Antibody substitutions against an intraflagellar transport protein 122 homolog

The target was intraflagellar transport protein 122 homolog from Dreissena polymorpha.

Target sequence: MLLCFAVWKCAVSPTGDRLYITDNWHDKLLTLAREGTLLATYTDPALWRPVGLHVTPAGQVLVCGAWSDTVLQVGWKGKSKLATLATREDGVSDPESVYYSSTTSSIIVGQRWDNNILVYRVE

Starting antibody Fv, numbered sequentially along each chain: VH: QVQLVQSGAEVKKPGSSVKVSCKASGGSFDYDVFHWVRQAPGQGLEWIGRIEPEIVKTNYNQKFKGRATITADKSTSTAYMELSSLRSEDTAVYYCARLYRVGGHRRFYWGQGTLVTVSS VL: QIQLTQSPSSLSASVGDRVTITCSASSSSPIFYWYQQKPGKAPKAWIYYATNLESGVPSRFSGSGSGTDYTLTISSLQPEDFATYYCQQSYPGGDTFGGGTKVEIK

The predicted pose of the binder on its target:
């Protein structure tokens, strides 16, 4: 049974033992155990109206703040921000999707109001 | 071009309610955010709350929770703020402010204001 | 809730003076705004995202700051600049306004 809130995206950890959910309505990233137990709730002023969510093969959690114009990396436990990968100063505007490409070592960001994609190389 | 037109001035008795409207044109009503702010005579600006019509999300100043109700009607592109159990200290100009995206930034556009007078 | 403490609450200045208004937040906010308001009028958007001037705002105005401490500066005060200035923050938990700074003619 899903909680009574707006859910934009969910993603599963590589081992299947965790679920990550963006709660657009409460401006949270939720981390759940496989059986549905809430393990962590992440909030951040830099995570406003969370939408895009991607879990990399290495288990890294990437999330977009559509109204904060940010792409964040959150720890696999869902408790802390490890990095801010891209911001408004990098050209991010209303980001809705994020993907990590291991082939190019890049973060690919889709935006709501622009048909162009943004590509950020990760070193 | 974004625009906002608010409903006209109202005179109310203590204990009654008032509902102020804010008609939007231009832009994208569903994707913008509509704020309500009031200003009592000789006083500063006081934030009442906001609504995000796309997801029907509201946030309120704790001071007004229980008395203020903010709604949006997408079919008419109109935001509303209702304040109940009015008292004389609720006499103020009530502003609607639209937060809209332009040039990669979210910027405010303010309505003309609606004077609400509460008198016994 | 993030509180904004705006200083000074009022000031008297002469045409040509440099004027500085500060706004301190109780915690960091992602978005910060400034407004100019003249008596009997709605507030006018003045500075957005802390540093960007709205269209039509004279270049003698500037905004600076980040984190919790923000400043609006008028490099050389003009007669039309006598008004009340408000700061505002926006974040997921809601908005707040500073108490205002009334700039009066000396």

Every structure and outcome here came from computation, and none was measured in the laboratory.

The first step combined heavy R50M with light S28G and ranked about level with the starting design, which remained the baseline. Heavy R50 had only grazed target W48, as light S28 had target P45, and neither replacement kept a steady contact. Heavy K57 also lost a hydrogen bond to the backbone of target W25, at no evident cost.

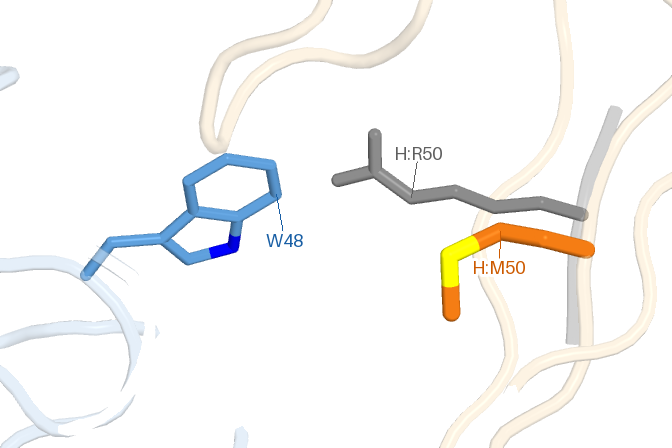
Heavy R50M beside target W48, with the old side chain in gray, the new one in orange and the target in blue. Throughout, dashed lines are the polar contacts of just the one model drawn; the text counts only contacts that most of the models share.

Heavy E54S with light P30L was predicted to be tolerated, leaving the baseline unchanged. In CDR-H2, the glutamate had formed salt bridges with target R49 and R112, whereas serine made a hydrogen bond to R49. The light-chain leucine gave up the proline's packing against target W48. The remaining polar contact, with new packing of heavy I55 against target R49 and heavy H105 against target R88, may have offset these losses.

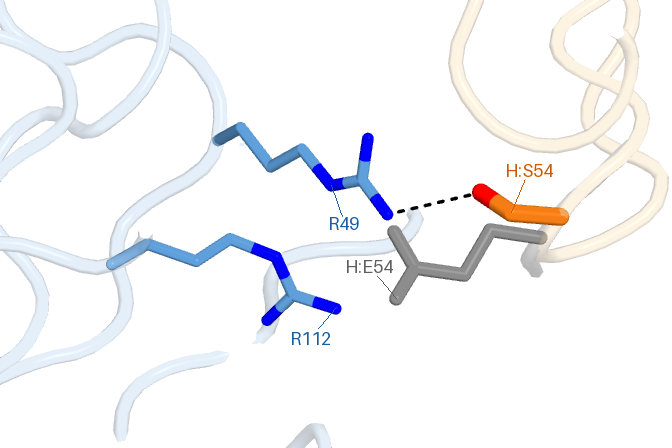
Heavy E54S with target R49 and R112.

The next step, heavy G104E with light Y49W, was computed to be favorable and became the baseline. The CDR-H3 glycine had merely brushed target D69, R88 and S93, while the glutamate residue made a backbone hydrogen bond with R88. In CDR-L2, tryptophan lay against that same arginine as tyrosine had, offering a broader aromatic face to its positive charge. Heavy L99 also gained packing against target W48 and W67. Neither substitution was tested alone, so the credit could not be divided.

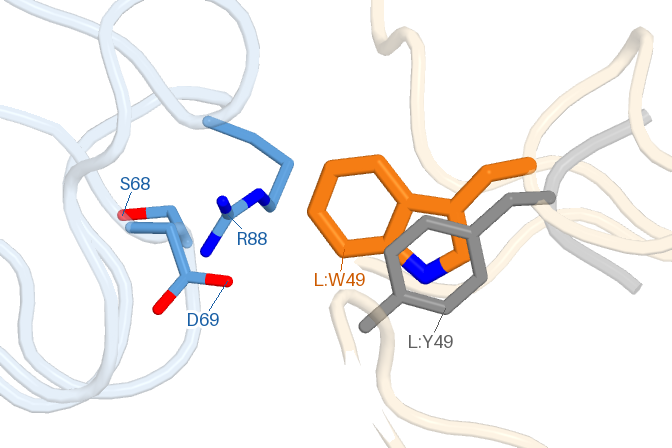
Light Y49W with target S68, D69 and R88.

Light Y91N ranked worse and was not kept. Both residues made only glancing contact with target W48 from CDR-L3, so the cost was probably indirect. Heavy L99 lost its packing against target W48 and W67, and light I31 came away from target S68.

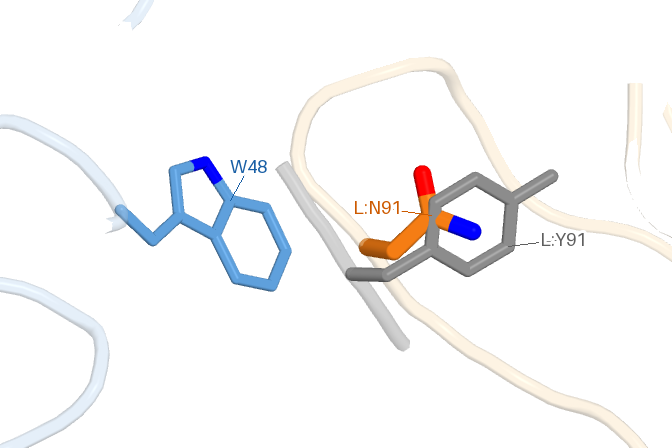
Light Y91N beside target W48.

Heavy K57N was predicted to be severely damaging. This CDR-H2 lysine had formed a salt bridge with target D27, lain against target W25 and hydrogen-bonded to the backbone of target N24. The variant could not be placed reliably on the target, so its contacts were unknown. A short, neutral asparagine presumably could not replace the lysine's charge pairing.

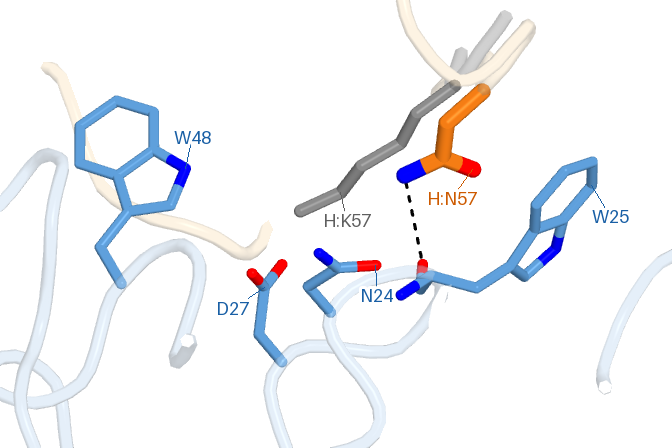
Heavy K57N with target N24, W25, D27 and W48.

Together, heavy D32I and heavy R101T ranked far worse than the baseline. The CDR-H3 arginine, although near the like charge of target R88, had made salt bridges with target D69 and D94 and a hydrogen bond to target S93. Threonine simply rested against target W67. In CDR-H1, isoleucine lost the aspartate's marginal contact with that tryptophan, and elsewhere heavy E54 lost its salt bridges. Lost charge pairing was a plausible cause, though the step did not separate the substitutions.

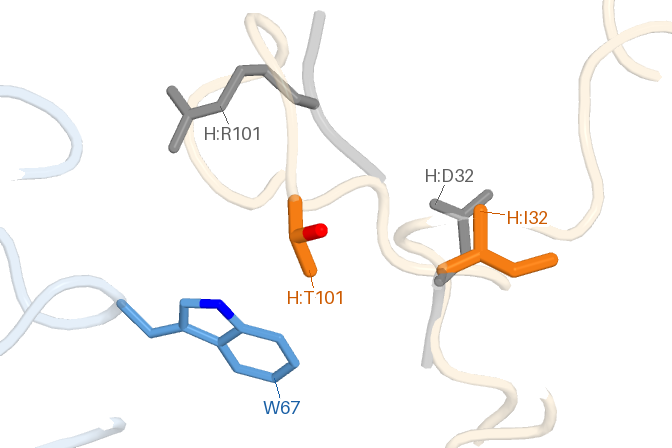
Heavy R101T and D32I near target W67, with the old binder laid onto the new pose.

Light P92A was predicted to be advantageous and was carried forward. Alanine preserved this CDR-L3 position's packing against target D27, P45 and W48, and added a hydrogen bond between its own backbone and that of target P45. Proline lacks a backbone amide hydrogen, so the gain may have come from supplying one while keeping the side chain small. Heavy E104 also formed a salt bridge with target R88.

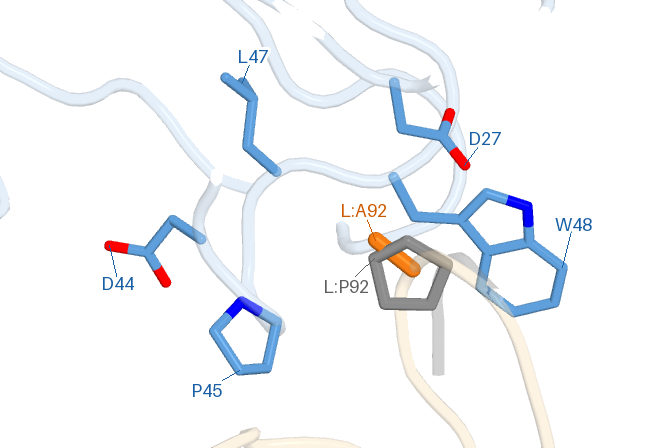
Light P92A with target D27, D44, P45, L47 and W48.

Light Y91N was then tried on this baseline and was computed to be neutral, so the tyrosine stayed. Either residue now packed against target P45. Light I31 again lost target S68, but light P30 picked up contacts with target P45 and S68. The contrast with the earlier result suggested that the cost of this substitution depended on the neighboring residue in the loop.

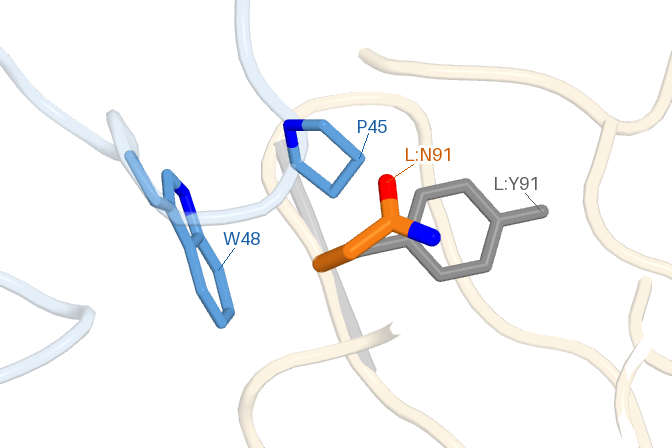
Light Y91N with target P45 and W48.

Heavy K57Y was computed to be strongly unfavorable. Tyrosine still lay against target W25 and made a hydrogen bond to its backbone, but the lysine's salt bridge with target D27 and hydrogen bond to target N24 were gone. Since asparagine had also fared badly, the positive charge appeared to matter more than packing alone.

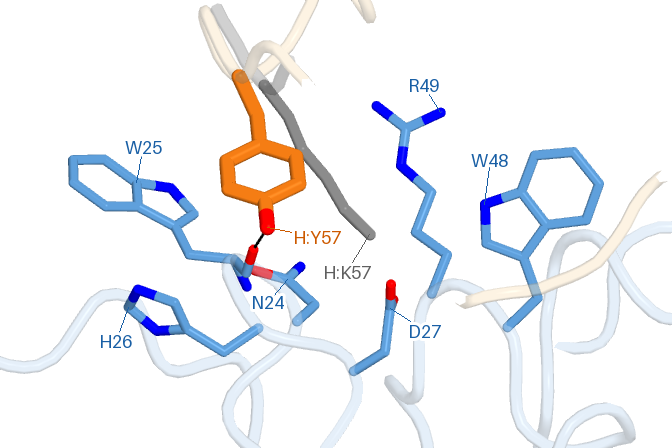
Heavy K57Y with target N24, W25, H26, D27, W48 and R49.

With heavy V33A the design ranked better, and this became the baseline. The CDR-H1 valine had touched target W48 and W67, while alanine reached only W67. Heavy L99 regained its packing against that residue, and heavy E104 added a backbone hydrogen bond with target S93, although heavy K57 came close to the like charge of target R49. The smaller side chain may have let neighboring loops settle, since its own contacts did not explain the gain.

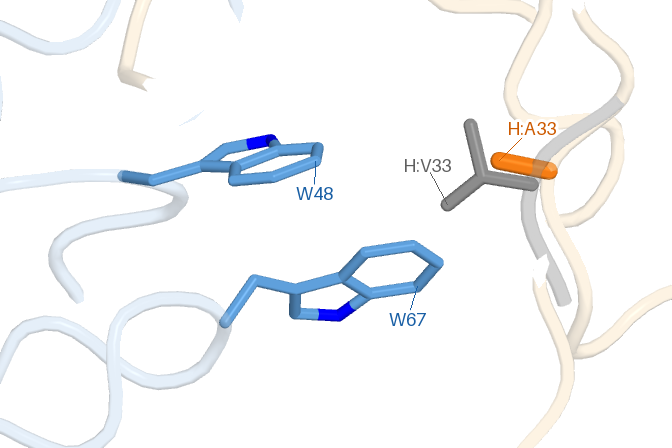
Heavy V33A with target W48 and W67.

Pairing light I31P with light A92Y was predicted to be highly damaging. The CDR-L1 isoleucine had packed against target W48 and S68, and proline held no lasting contact. Tyrosine kept the alanine's packing partners and reached target D44, but lost the backbone hydrogen bond with target P45. Heavy E52 also lost its hydrogen bond and packing with target W48, suggesting a wider disturbance around that ring.

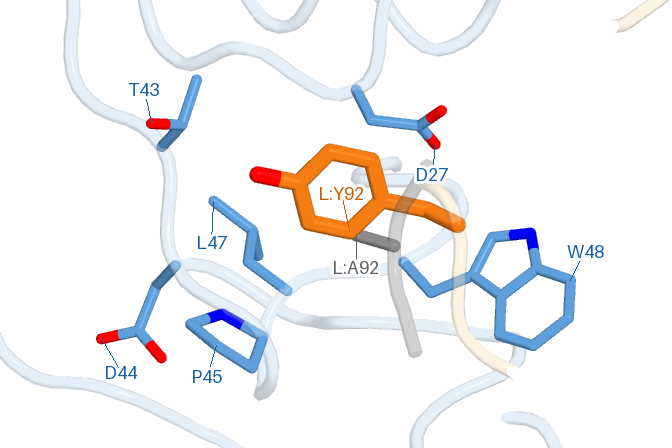
Light A92Y, from the paired substitution, with target D27, T43, D44, P45, L47 and W48.

Light A92Y alone ranked worse than the baseline, though less severely than the pair. Tyrosine added packing against target T43 and D44 and a hydrogen bond to T43, yet again gave up the backbone bond with target P45. The added contacts apparently did not make up for alanine's close fit. The milder outcome implied that light I31P had contributed to the preceding loss.

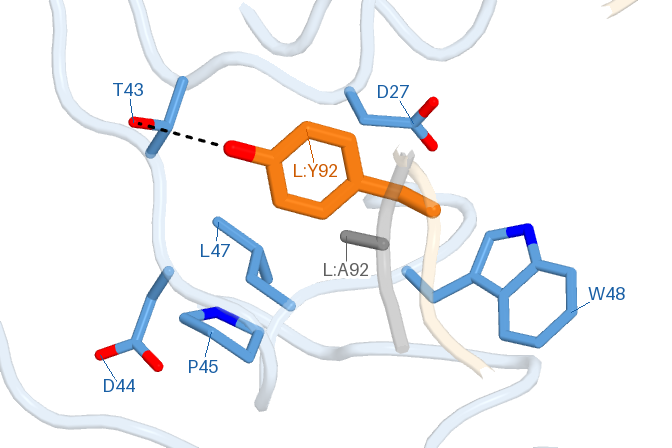
Light A92Y alone with target D27, T43, D44, P45, L47 and W48.

Heavy E54I ranked far worse. The glutamate had paired with target R49 and R112, and no trustworthy arrangement of the complex emerged with isoleucine. Serine, which could still form a hydrogen bond, had been tolerated in an earlier paired step. The comparison suggested that these arginines needed a polar partner and were poorly served by a branched hydrocarbon.

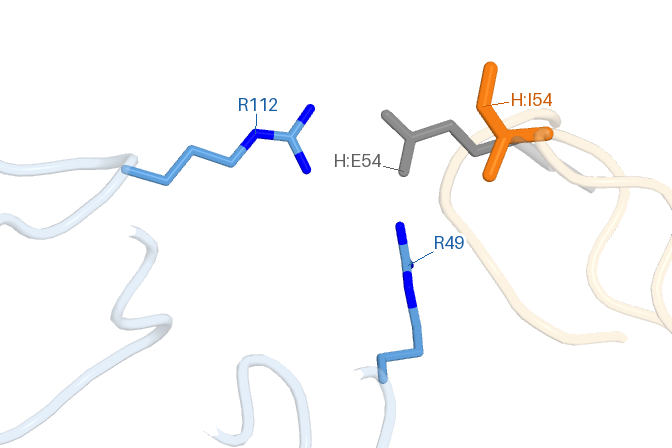
Heavy E54I with target R49 and R112.

Light P30E with light S90M was predicted to be tolerated, and the baseline stood. Glutamate lost the proline's contact with target A46, while methionine lay against target W48 as serine had. Light P30 had now been replaced in different pairs without evident cost, which suggested a peripheral role.

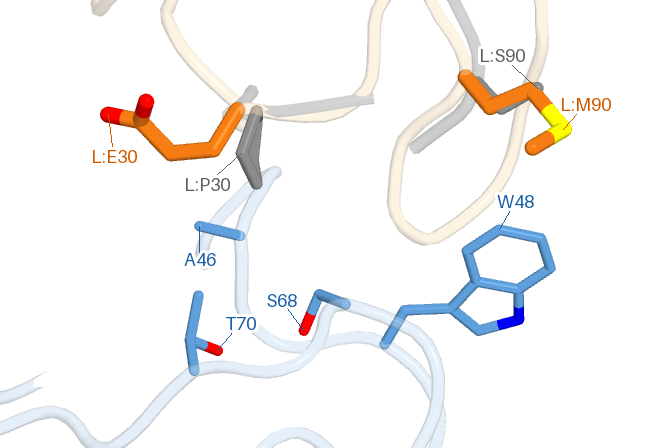
Light P30E and S90M with target A46, W48, S68 and T70.

Heavy I55V was computed to be unfavorable. Valine retained this CDR-H2 residue's packing against target W25 and R49, but not its backbone hydrogen bond with W25. Nearby, heavy V56 lost its own backbone bond with that tryptophan, heavy K57 its bond to target N24, and heavy E54 its salt bridge with target R112. Isoleucine's extra carbon may have helped to seat the whole loop.

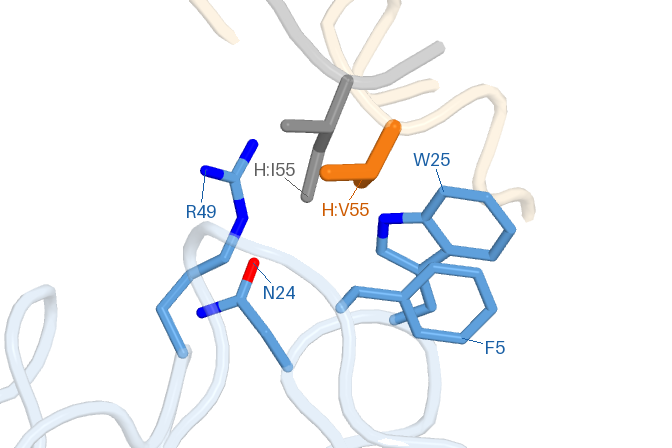
Heavy I55V with target F5, N24, W25 and R49.

Light A92V was predicted to be very damaging. Like alanine, valine packed against target D27, P45 and W48, but the backbone hydrogen bond with P45 disappeared, and heavy E52 lost its packing against target W48 and W67. Branching next to the backbone may have obstructed a close approach, which could explain why valine fared worse than the larger tyrosine.

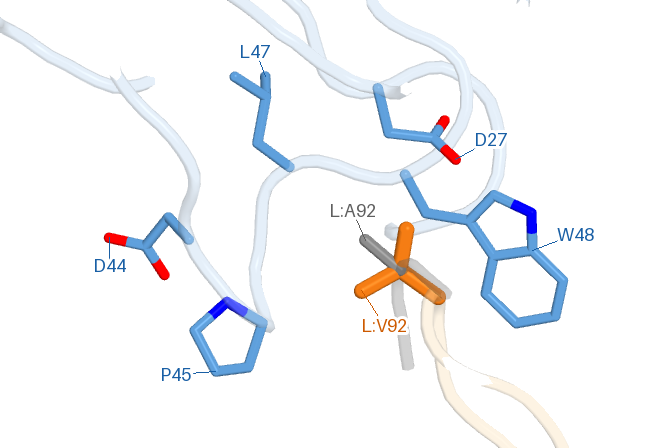
Light A92V with target D27, D44, P45, L47 and W48.

Light Y91V with light G93K ranked far worse. The tyrosine had rested against target P45, and the glycine had made a backbone hydrogen bond with target D27. Neither replacement maintained a contact, the binder shifted on the target, and light I2 and S29 also lost target P45. Glycine may have allowed a CDR-L3 shape that lysine could not, but the effects of the two substitutions were not separated.

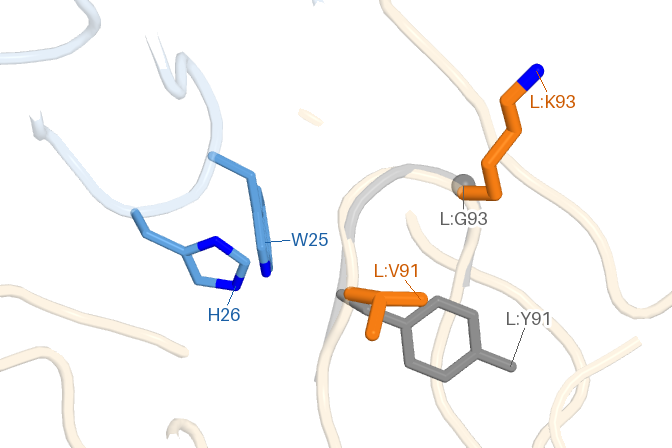
Light Y91V and G93K with target W25 and H26, with the old binder laid onto the new pose.

The best design overall carried heavy V33A and G104E with light Y49W and P92A. It ranked far better than the start, and its interface was predicted with confidence.

Final sequence: VH: QVQLVQSGAEVKKPGSSVKVSCKASGGSFDYDAFHWVRQAPGQGLEWIGRIEPEIVKTNYNQKFKGRATITADKSTSTAYMELSSLRSEDTAVYYCARLYRVGEHRRFYWGQGTLVTVSS VL: QIQLTQSPSSLSASVGDRVTITCSASSSSPIFYWYQQKPGKAPKAWIYWATNLESGVPSRFSGSGSGTDYTLTISSLQPEDFATYYCQQSYAGGDTFGGGTKVEIK

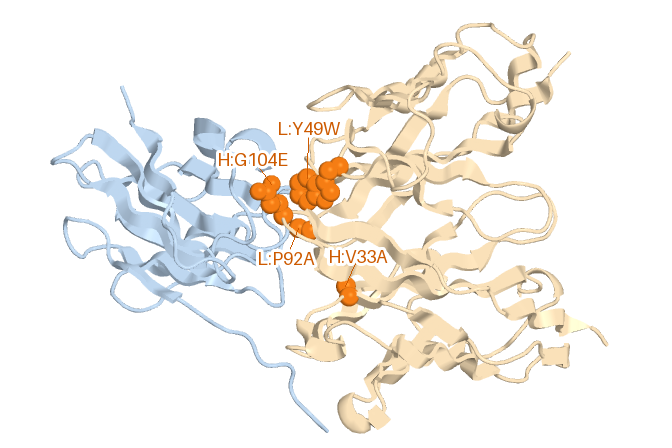
The whole final complex, with the target in pale blue, the binder in pale orange and side chains that differ from the start as orange spheres.

Against this target, the predictions favored matched charges around a group of tryptophans. In CDR-H2, that meant lysine at heavy 57 for target D27, glutamate or perhaps another polar residue at heavy 54 for target R49 and R112, and isoleucine at heavy 55 against target W25. In CDR-H3, heavy R101 and R106 paired with target D94. Glutamate at heavy 104 and tryptophan at light 49, supported only as a pair, met target R88.

Near target P45, W48 and W67, the predictions favored small side chains at heavy 33 and light 92, where alanine ranked best and, at light 92, formed a backbone hydrogen bond with the target. Paired steps also argued for keeping light I31 and G93, while light 30 and 90 appeared permissive. The changes to avoid were a neutral residue at heavy 57, a hydrophobic one at heavy 54, a shorter one at heavy 55, and bulk or branching at light 92.